The target is a YCII-related domain-containing protein from Actinomycetes, and the sequence shown may be just one domain of it. The site of interest combines helices, strands and nearby loops, and the binder is a nanobody (VHH) of 126 residues.

Target sequence: MRRYLFLIAYEPGGWESATPEERQVYVDGHEAFHRFVDARGRRISGAPLADADTATTVRHTRVTQHGDAPADTHADAQAVERADARPGEGARGRVVVSDGPFAESAEMIGGYYDVELPDLDSAIAAASLLPPAYAVEIRSVVELDARGERVG

Starting nanobody: EVQLVESGGGVVQPGGSLRLSCAASGFTFKNYMMHWVRQAPGKGPEWVSSITEDGDTTLYADSVKGRFTISRDNSKNTLYLQMNSLRPEDTALYYCARTSPDSEFFFFGPSSLEYSSQGTLVTVSS

A model of the two together, with the target as the first chain:
């Protein structure tokens, strides 16, 4: 068994604008996916994500004394400096919190599944059952033991 | 407090019919998409059917299409499931559920639904 993360992208508003028949296609695809995975492996979790415009991105930036400007930040959002930093954290530079997902993503992640399946061929077959409006990225999950070493 | 109380379950022969009811209280029923979920003995929860707030859209699991009909009466705060042509595989504990106000994506699985009741038992056997 291998663990896979399925990252699902779909056009904003596709469900909201769908006809009843089109909405049934979404449901049928998810049901087929569930049956396929349950027969061959295990569903660990899965959920829709809130719209990408609700996302928050946190980055660390460093500003040196001699002119290293933070001109390369890609976010159009407010920079927020945390006032309640713990002792010893003052040497780490600033944390920048911005609204929105990572910049330069052409497709927005709207949901996910976390599953166990025998191999990648099985994962591809499972993803093919999901609604055709989805783009699905399949990524193997690296499992670590308590010492941080790779299992399997 | 949100309450959903199911009724109408029983024992019926294969090919028979039952009508389930779900009485809702403690929330504004007409503002919520409503669902039926079932759990067969020894199995996980399975989504059965859904209906939009105004009743304009109904959705069904493939296993029940053409046999089950979901409906609602917003004046009585009541959800219904008409079950026809019942099969032994329909034997389960049936729950009604509502979608959280911020979630419209029930099809990721029944764990994304809110239900707080004991359900009503349907047994299909000869």

Every complex here is a computed model, and every outcome is a prediction drawn from it, not a measurement. Numbering is sequential along each chain and follows no antibody scheme. Each candidate makes one or more swaps in the nanobody and is compared with the reference, the best design so far.

What happens when Phe105 to Tyr, Phe107 to Ile and Gly109 to Tyr are made together? Phe105 rests on target Trp15 and Pro48, Phe107 lies against target Trp15, Val27 and His30, and Gly109 just grazes target His34. Predicted affinity decreases sharply, and the starting design remains the reference. The candidate cannot be placed reliably on the target, and no single swap can be blamed.

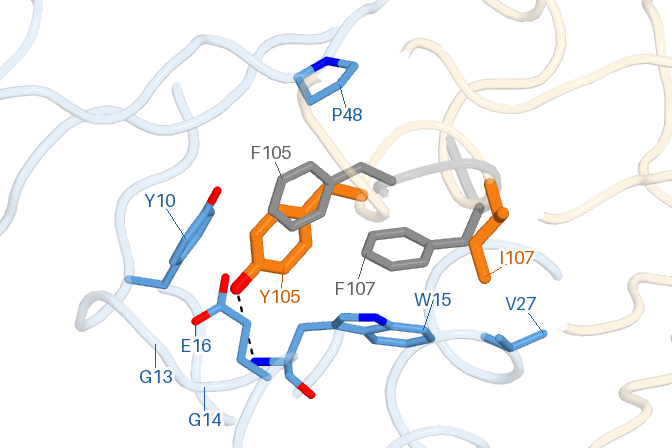
Phe107 to Ile and Phe105 to Tyr near target Trp15, Val27 and Pro48, with old side chains gray, new ones orange and target residues blue. Each close-up shows one of several predicted models, with close polar atoms joined by dashes; the discussion ignores those that don't recur across predictions.

How does Phe107 to Leu fare, replacing the ring that meets target Trp15, Val27 and His30? Predicted binding is stronger, and this candidate becomes the reference. Leu107 keeps those partners, adds target Tyr26 and forms a backbone hydrogen bond with His30. Elsewhere, binder Asp102 gains a salt bridge to target Arg23, while binder Phe108 loses its backbone hydrogen bond with target His34. A flexible, branched leucine may fit this patch better than a flat ring.

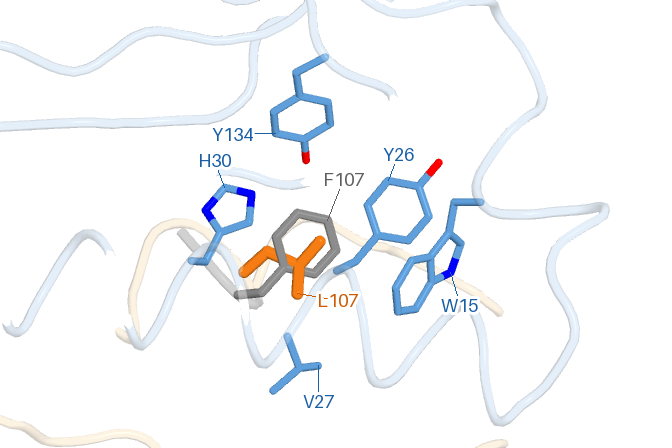
Phe107 to Leu among target Trp15, Tyr26, Val27 and His30.

What comes of Ser103 to Met with Phe106 to Asn? Ser103 only brushes target Trp15, whereas Phe106 presses against target Trp15 and Val27. The candidate scores far below the reference and has no dependable modelled position. Putting a small polar amide against nonpolar side chains is a plausible cost, though the methionine could also contribute.

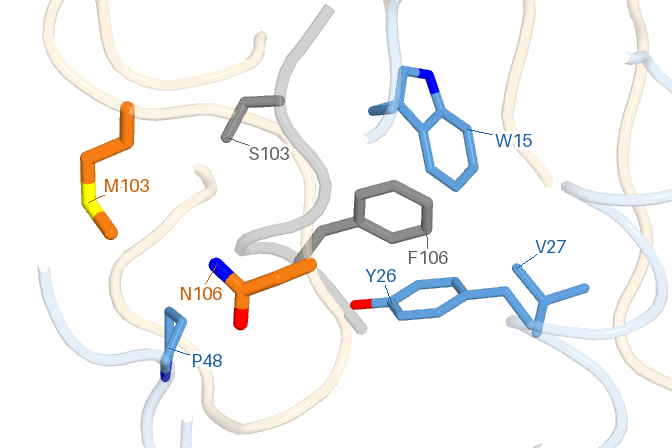
Phe106 to Asn and Ser103 to Met, with target Trp15, Tyr26, Val27 and Pro48.

And what of Phe106 to Trp, which enlarges the ring facing target Trp15 and Val27? Predicted affinity decreases. Trp106 touches the same residues, but the salt bridge from binder Asp102 to target Arg23 disappears, as does the contact of binder Lys65 with target Gln24. The extra bulk finds no new partner and may nudge other parts of the interface apart.

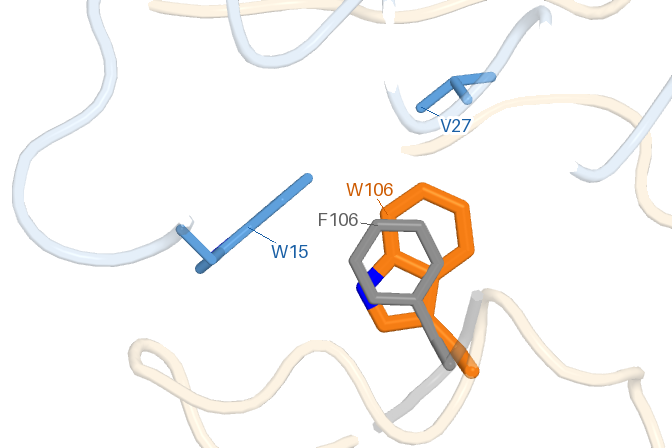
Phe106 to Trp beside target Trp15 and Val27.

What does Asp102 to Tyr do? Besides its salt bridge to target Arg23, the aspartate hydrogen-bonds with target Trp15 and sits near the like charge of target Glu16. Predicted binding is weaker. Tyr102 leans on Glu16 and removes the charge repulsion, but gives up the salt bridge and hydrogen bonds. Those losses seem to outweigh gains elsewhere, such as binder Met33 reaching target Trp15.

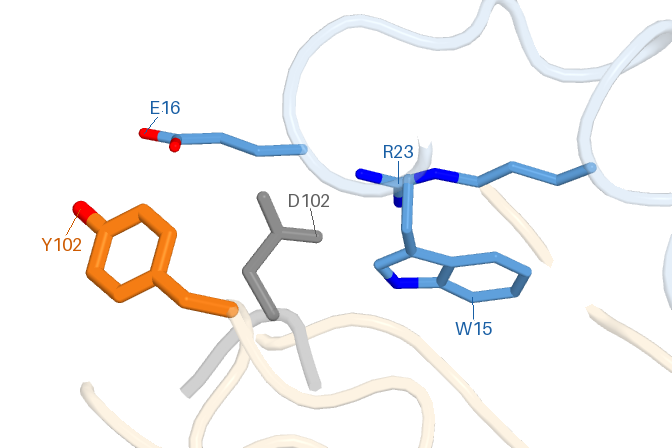
Asp102 to Tyr with target Trp15, Glu16 and Arg23.

How does the site respond to Phe108 to Trp? Phe108 nestles among target Ile8, His30, Gly46, Ala47, Pro48, Gly111 and Tyr113, mostly strand residues. Predicted affinity is essentially unchanged, so the reference keeps its phenylalanine. Trp108 retains most of these neighbours, trades target Ile8 for Tyr10, and hydrogen-bonds to the backbone of target Ala47 and Tyr112. The pocket apparently accepts either ring, and added hydrogen bonds need not bring a net gain.

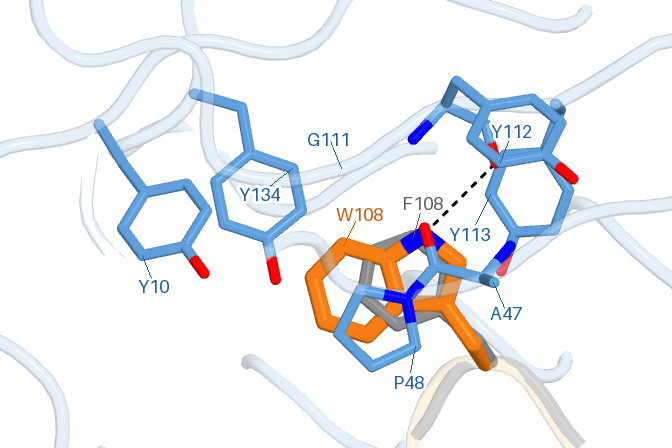
Phe108 to Trp among target Tyr10, Ala47, Pro48, Tyr112 and Tyr113.

What if the swap is Phe108 to Ala, which offers a methyl group to that same pocket? Predicted binding is far weaker, and the model settles on no trustworthy complex. Because this swap stands alone, the loss traces to position 108. The ring probably acts as an anchor, burying a surface that alanine is too small to cover.

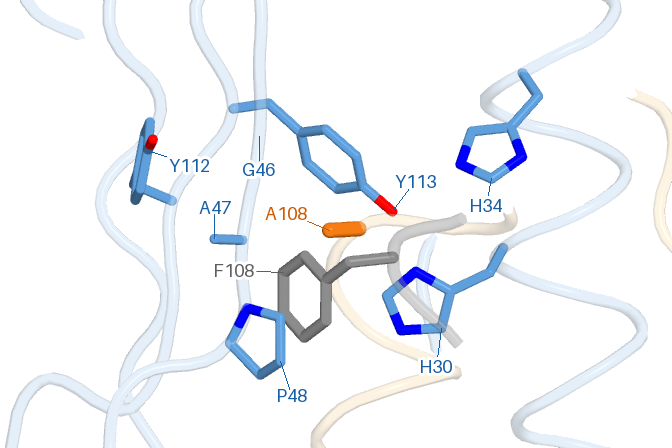
Phe108 to Ala with target His30, Ala47, Pro48 and Tyr113.

What follows from Leu59 to Val? The leucine lies across target Trp15, Arg23, Gln24 and Val27, on the helical part of the site. This candidate scores below the reference. Val59 still meets Arg23 and Val27 but loses Trp15 and Gln24. Both side chains are nonpolar, so the likely difference is valine's shorter reach.

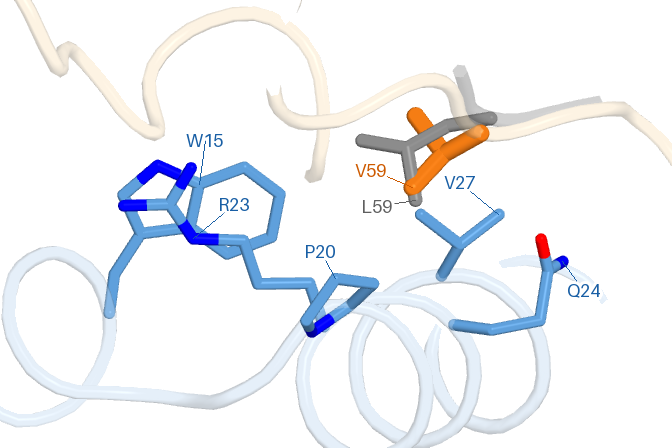
Leu59 to Val facing target Trp15, Arg23, Gln24 and Val27.

How do Glu104 to Arg, Leu107 to Val and Phe108 to Ser fare together? Glu104 touches target Trp15, Leu107 meets target Trp15, Tyr26, Val27 and His30, and Phe108 occupies the strand pocket. Predicted affinity decreases greatly, with no reliable arrangement to inspect. Given the alanine result, losing the ring at 108 could be enough, but the other swaps may add to the effect.

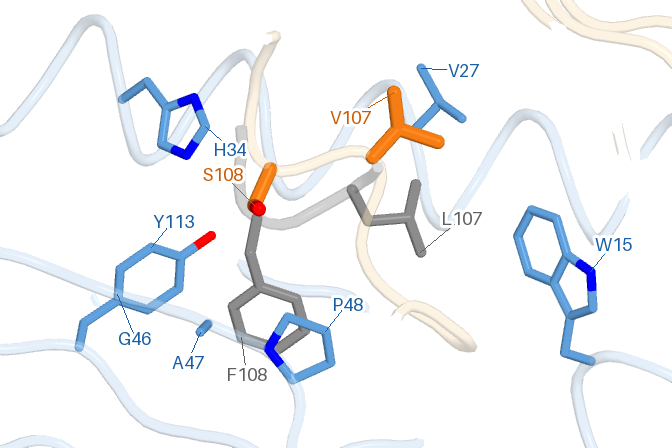
Phe108 to Ser and Leu107 to Val near target Trp15, Val27, Pro48 and Tyr113.

What about Leu107 to Ile with Phe108 to Arg? The outgoing residues both touch target His30, and between them they span the helical patch and the strand pocket. The candidate scores far below the reference, and its placement is uncertain. Burying a charged arginine in a largely nonpolar pocket is probably costly. Isoleucine, which branches closer to the backbone than leucine, may also fit differently, though its effect is not isolated.

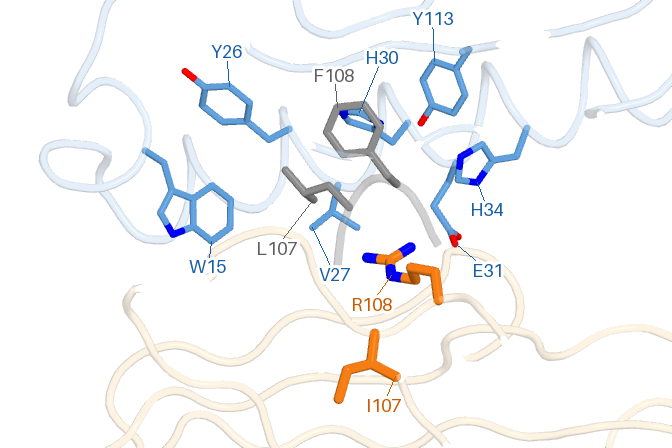
Phe108 to Arg and Leu107 to Ile, laid onto the reference's pose, with target Trp15, Val27, His30 and Tyr113.

Where do Lys30 to Ser, Glu104 to Ile and Ser112 to Tyr lead? Binder Lys30 and Ser112 have no lasting contact with the target, while Glu104 rests on target Trp15. The candidate scores about level with the reference, and its swaps are not kept. Ile104 reaches target Tyr10, Trp15 and Tyr26, and binder Tyr112 settles on target Ala47 and Pro48, while binder Phe108 loses target Gly46. The contacts do not explain why the wider packing brings no benefit.

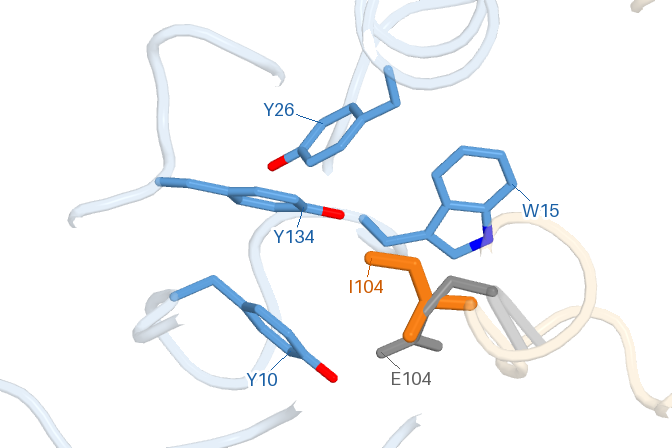
Glu104 to Ile among target Tyr10, Trp15, Tyr26 and Tyr134.

What is the effect of Ser103 to Thr with Phe106 to Ile? The serine makes only glancing contact with target Trp15, and the phenylalanine lies against target Trp15 and Val27. Predicted binding is much weaker, and the modelled complex is too uncertain to show new contacts. Isoleucine is nonpolar too, so position 106 may need the shape of a phenyl ring as well as its oily character, although the threonine cannot be ruled out as a cause.

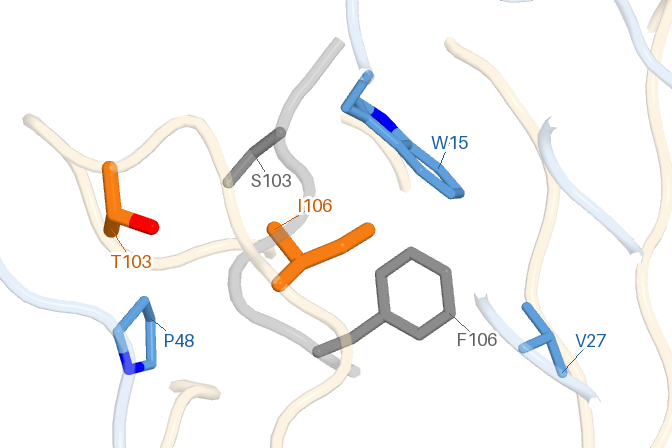
Phe106 to Ile and Ser103 to Thr near target Trp15, Val27 and Pro48.

What results from combining Ser100 to Asp, Glu104 to Leu and Phe105 to His? Ser100 has no regular target partner, Glu104 touches target Trp15, and Phe105 sits on target Pro48. Predicted affinity increases, and all three swaps pass into the new reference. Leu104 and His105 keep their predecessors' partners, and Asp100 makes no consistent contact. Target Arg23 loses its salt bridge with binder Asp102 but packs and hydrogen-bonds with binder Thr57. Leucine may suit the aromatic Trp15 better than a charged glutamate does, although the credit belongs to the set.

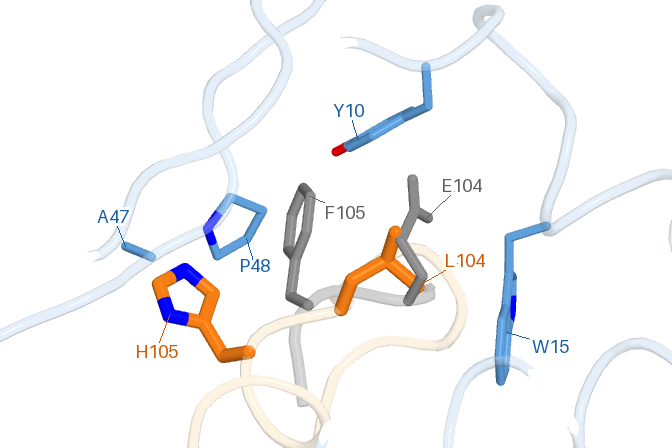
Glu104 to Leu and Phe105 to His with target Tyr10, Trp15, Ala47 and Pro48.

How does Leu104 to Pro work out alongside Glu114 to Asp? Leu104 rests against target Trp15, while Glu114 has no persistent partner on the target. The pair scores below the reference. Pro104 still touches Trp15 and Asp114 stays unengaged, but binder Thr57 lets go of target Arg23, and binder Leu59 loses target Trp15. Proline restricts the backbone, so it may reshape the binding loop and shift how the nanobody sits.

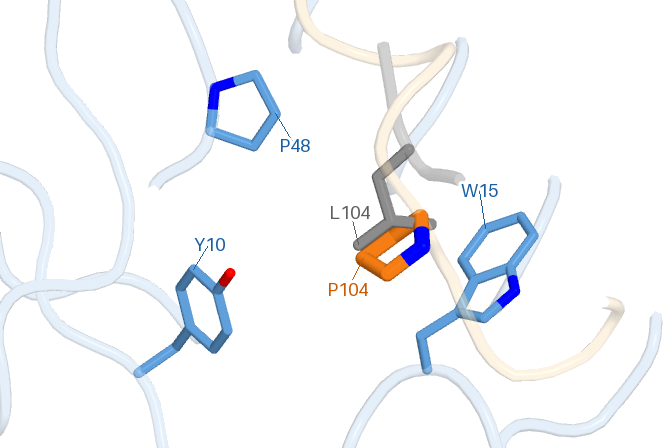
Leu104 to Pro beside target Tyr10, Trp15 and Pro48.

What if Leu104 to Pro comes with Lys30 to Ser and Ser112 to Gly? Of the three outgoing binder residues, only the leucine has a regular partner, target Trp15. Predicted affinity decreases. Pro104 keeps that contact, Ser30 and Gly112 gain none, and binder Thr57 again parts from target Arg23. The same loss with different companion swaps points toward the proline, though it is never tested alone.

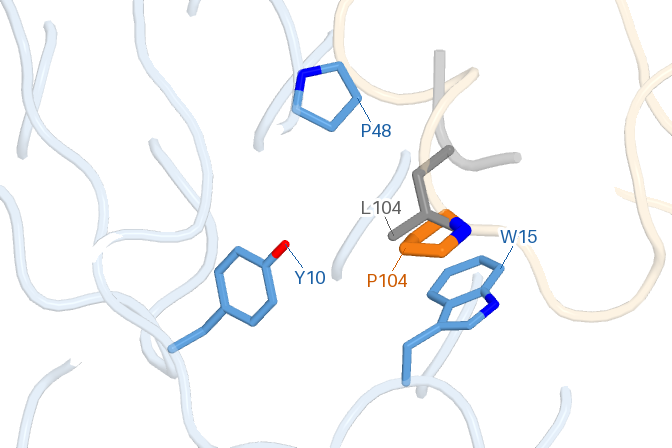
Leu104 to Pro in this combination, with target Tyr10, Trp15 and Pro48.

What do Thr52 to Gly and Leu59 to Phe bring? Thr52 skims target Arg23, and Leu59 spans target Trp15, Arg23, Gln24 and Val27. Predicted binding is stronger, and both swaps enter the reference. Gly52 has no lasting contact, and Phe59 covers Arg23, Gln24 and Val27 but not Trp15. Binder Asp62 gains a salt bridge to target Arg35, and binder Pro101 a backbone hydrogen bond to Trp15, while binder Thr57 and Tyr60 lose their hydrogen bonds to the target. The larger ring may cover the helix more fully, consistent with the valine result, and glycine may make room for it, but their effects cannot be separated.

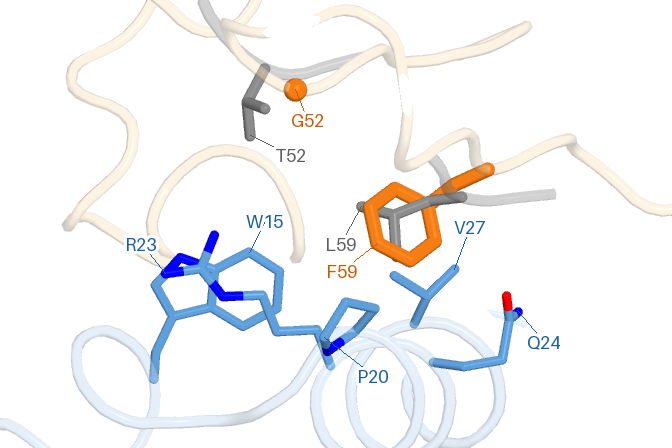
Leu59 to Phe and Thr52 to Gly facing target Trp15, Arg23, Gln24 and Val27.

How do Leu104 to Met, Leu107 to Asn and Ser111 to Gln turn out? In the reference, Leu104 now meets target Tyr10, Trp15 and Tyr26, Leu107 lies among target Trp15, Tyr26, Val27 and His30, and binder Ser111 grazes target Gly46. Predicted affinity decreases steeply. Asn107 keeps Val27 and His30, including the backbone hydrogen bond, but loses Trp15 and Tyr26. Met104 also loses Tyr26, and Gln111 only brushes target Arg43 and Gly46. Thinner packing on these aromatic residues, with a polar amide in leucine's place, is a likely cause, though all three swaps may contribute.

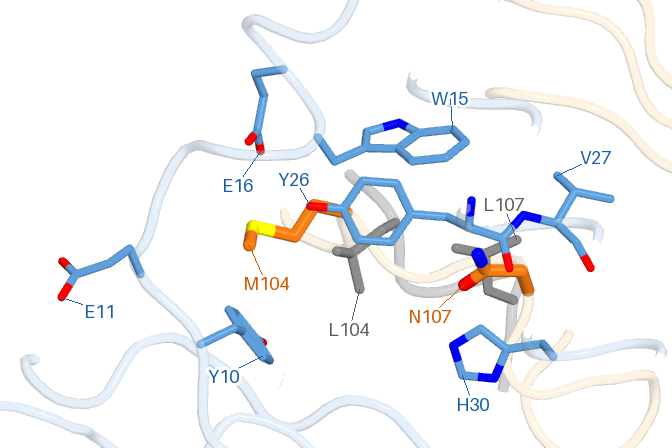
Leu107 to Asn and Leu104 to Met among target Tyr10, Trp15, Tyr26, Val27 and His30.

The best design overall carries Thr52 to Gly, Leu59 to Phe, Ser100 to Asp, Glu104 to Leu, Phe105 to His and Phe107 to Leu. Its predicted binding is far stronger than that of the starting nanobody, and its interface is modelled with confidence.

Final nanobody: EVQLVESGGGVVQPGGSLRLSCAASGFTFKNYMMHWVRQAPGKGPEWVSSIGEDGDTTFYADSVKGRFTISRDNSKNTLYLQMNSLRPEDTALYYCARTDPDSLHFLFGPSSLEYSSQGTLVTVSS

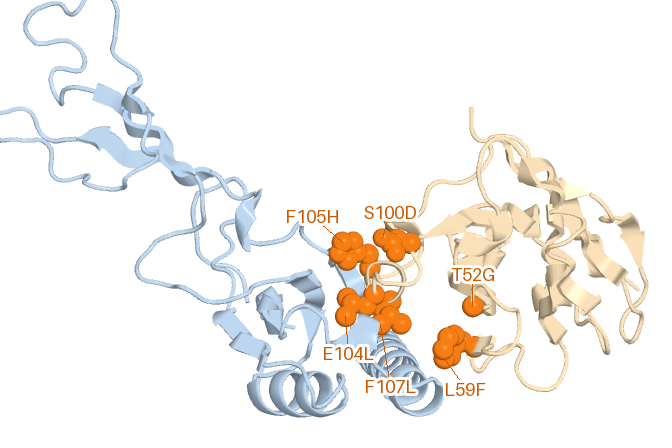
The whole final complex, with the target pale blue, the binder pale orange and the side chains that differ from the start as orange spheres.

Against this target, the predictions favor a nonpolar core at binder positions 106 to 108. Position 108 needs an aromatic ring, phenylalanine or tryptophan, in the pocket around target Ala47, Pro48 and Tyr113. Position 107 does best with leucine against target Trp15, Tyr26, Val27 and His30, and position 106 with phenylalanine beside Trp15. Position 59 favors a nonpolar side chain larger than valine across target Arg23, Gln24 and Val27, and position 102 prefers aspartate to tyrosine. Binder Leu104 and His105, facing target Trp15 and Pro48, are supported only as part of a set.

The predictions argue most clearly against shrinking the side chain at 108 or 59 and against enlarging the ring at 106. Combined swaps also suggest avoiding proline at 104, serine or arginine at 108, and side chains at 106 or 107 that are polar or branch close to the backbone.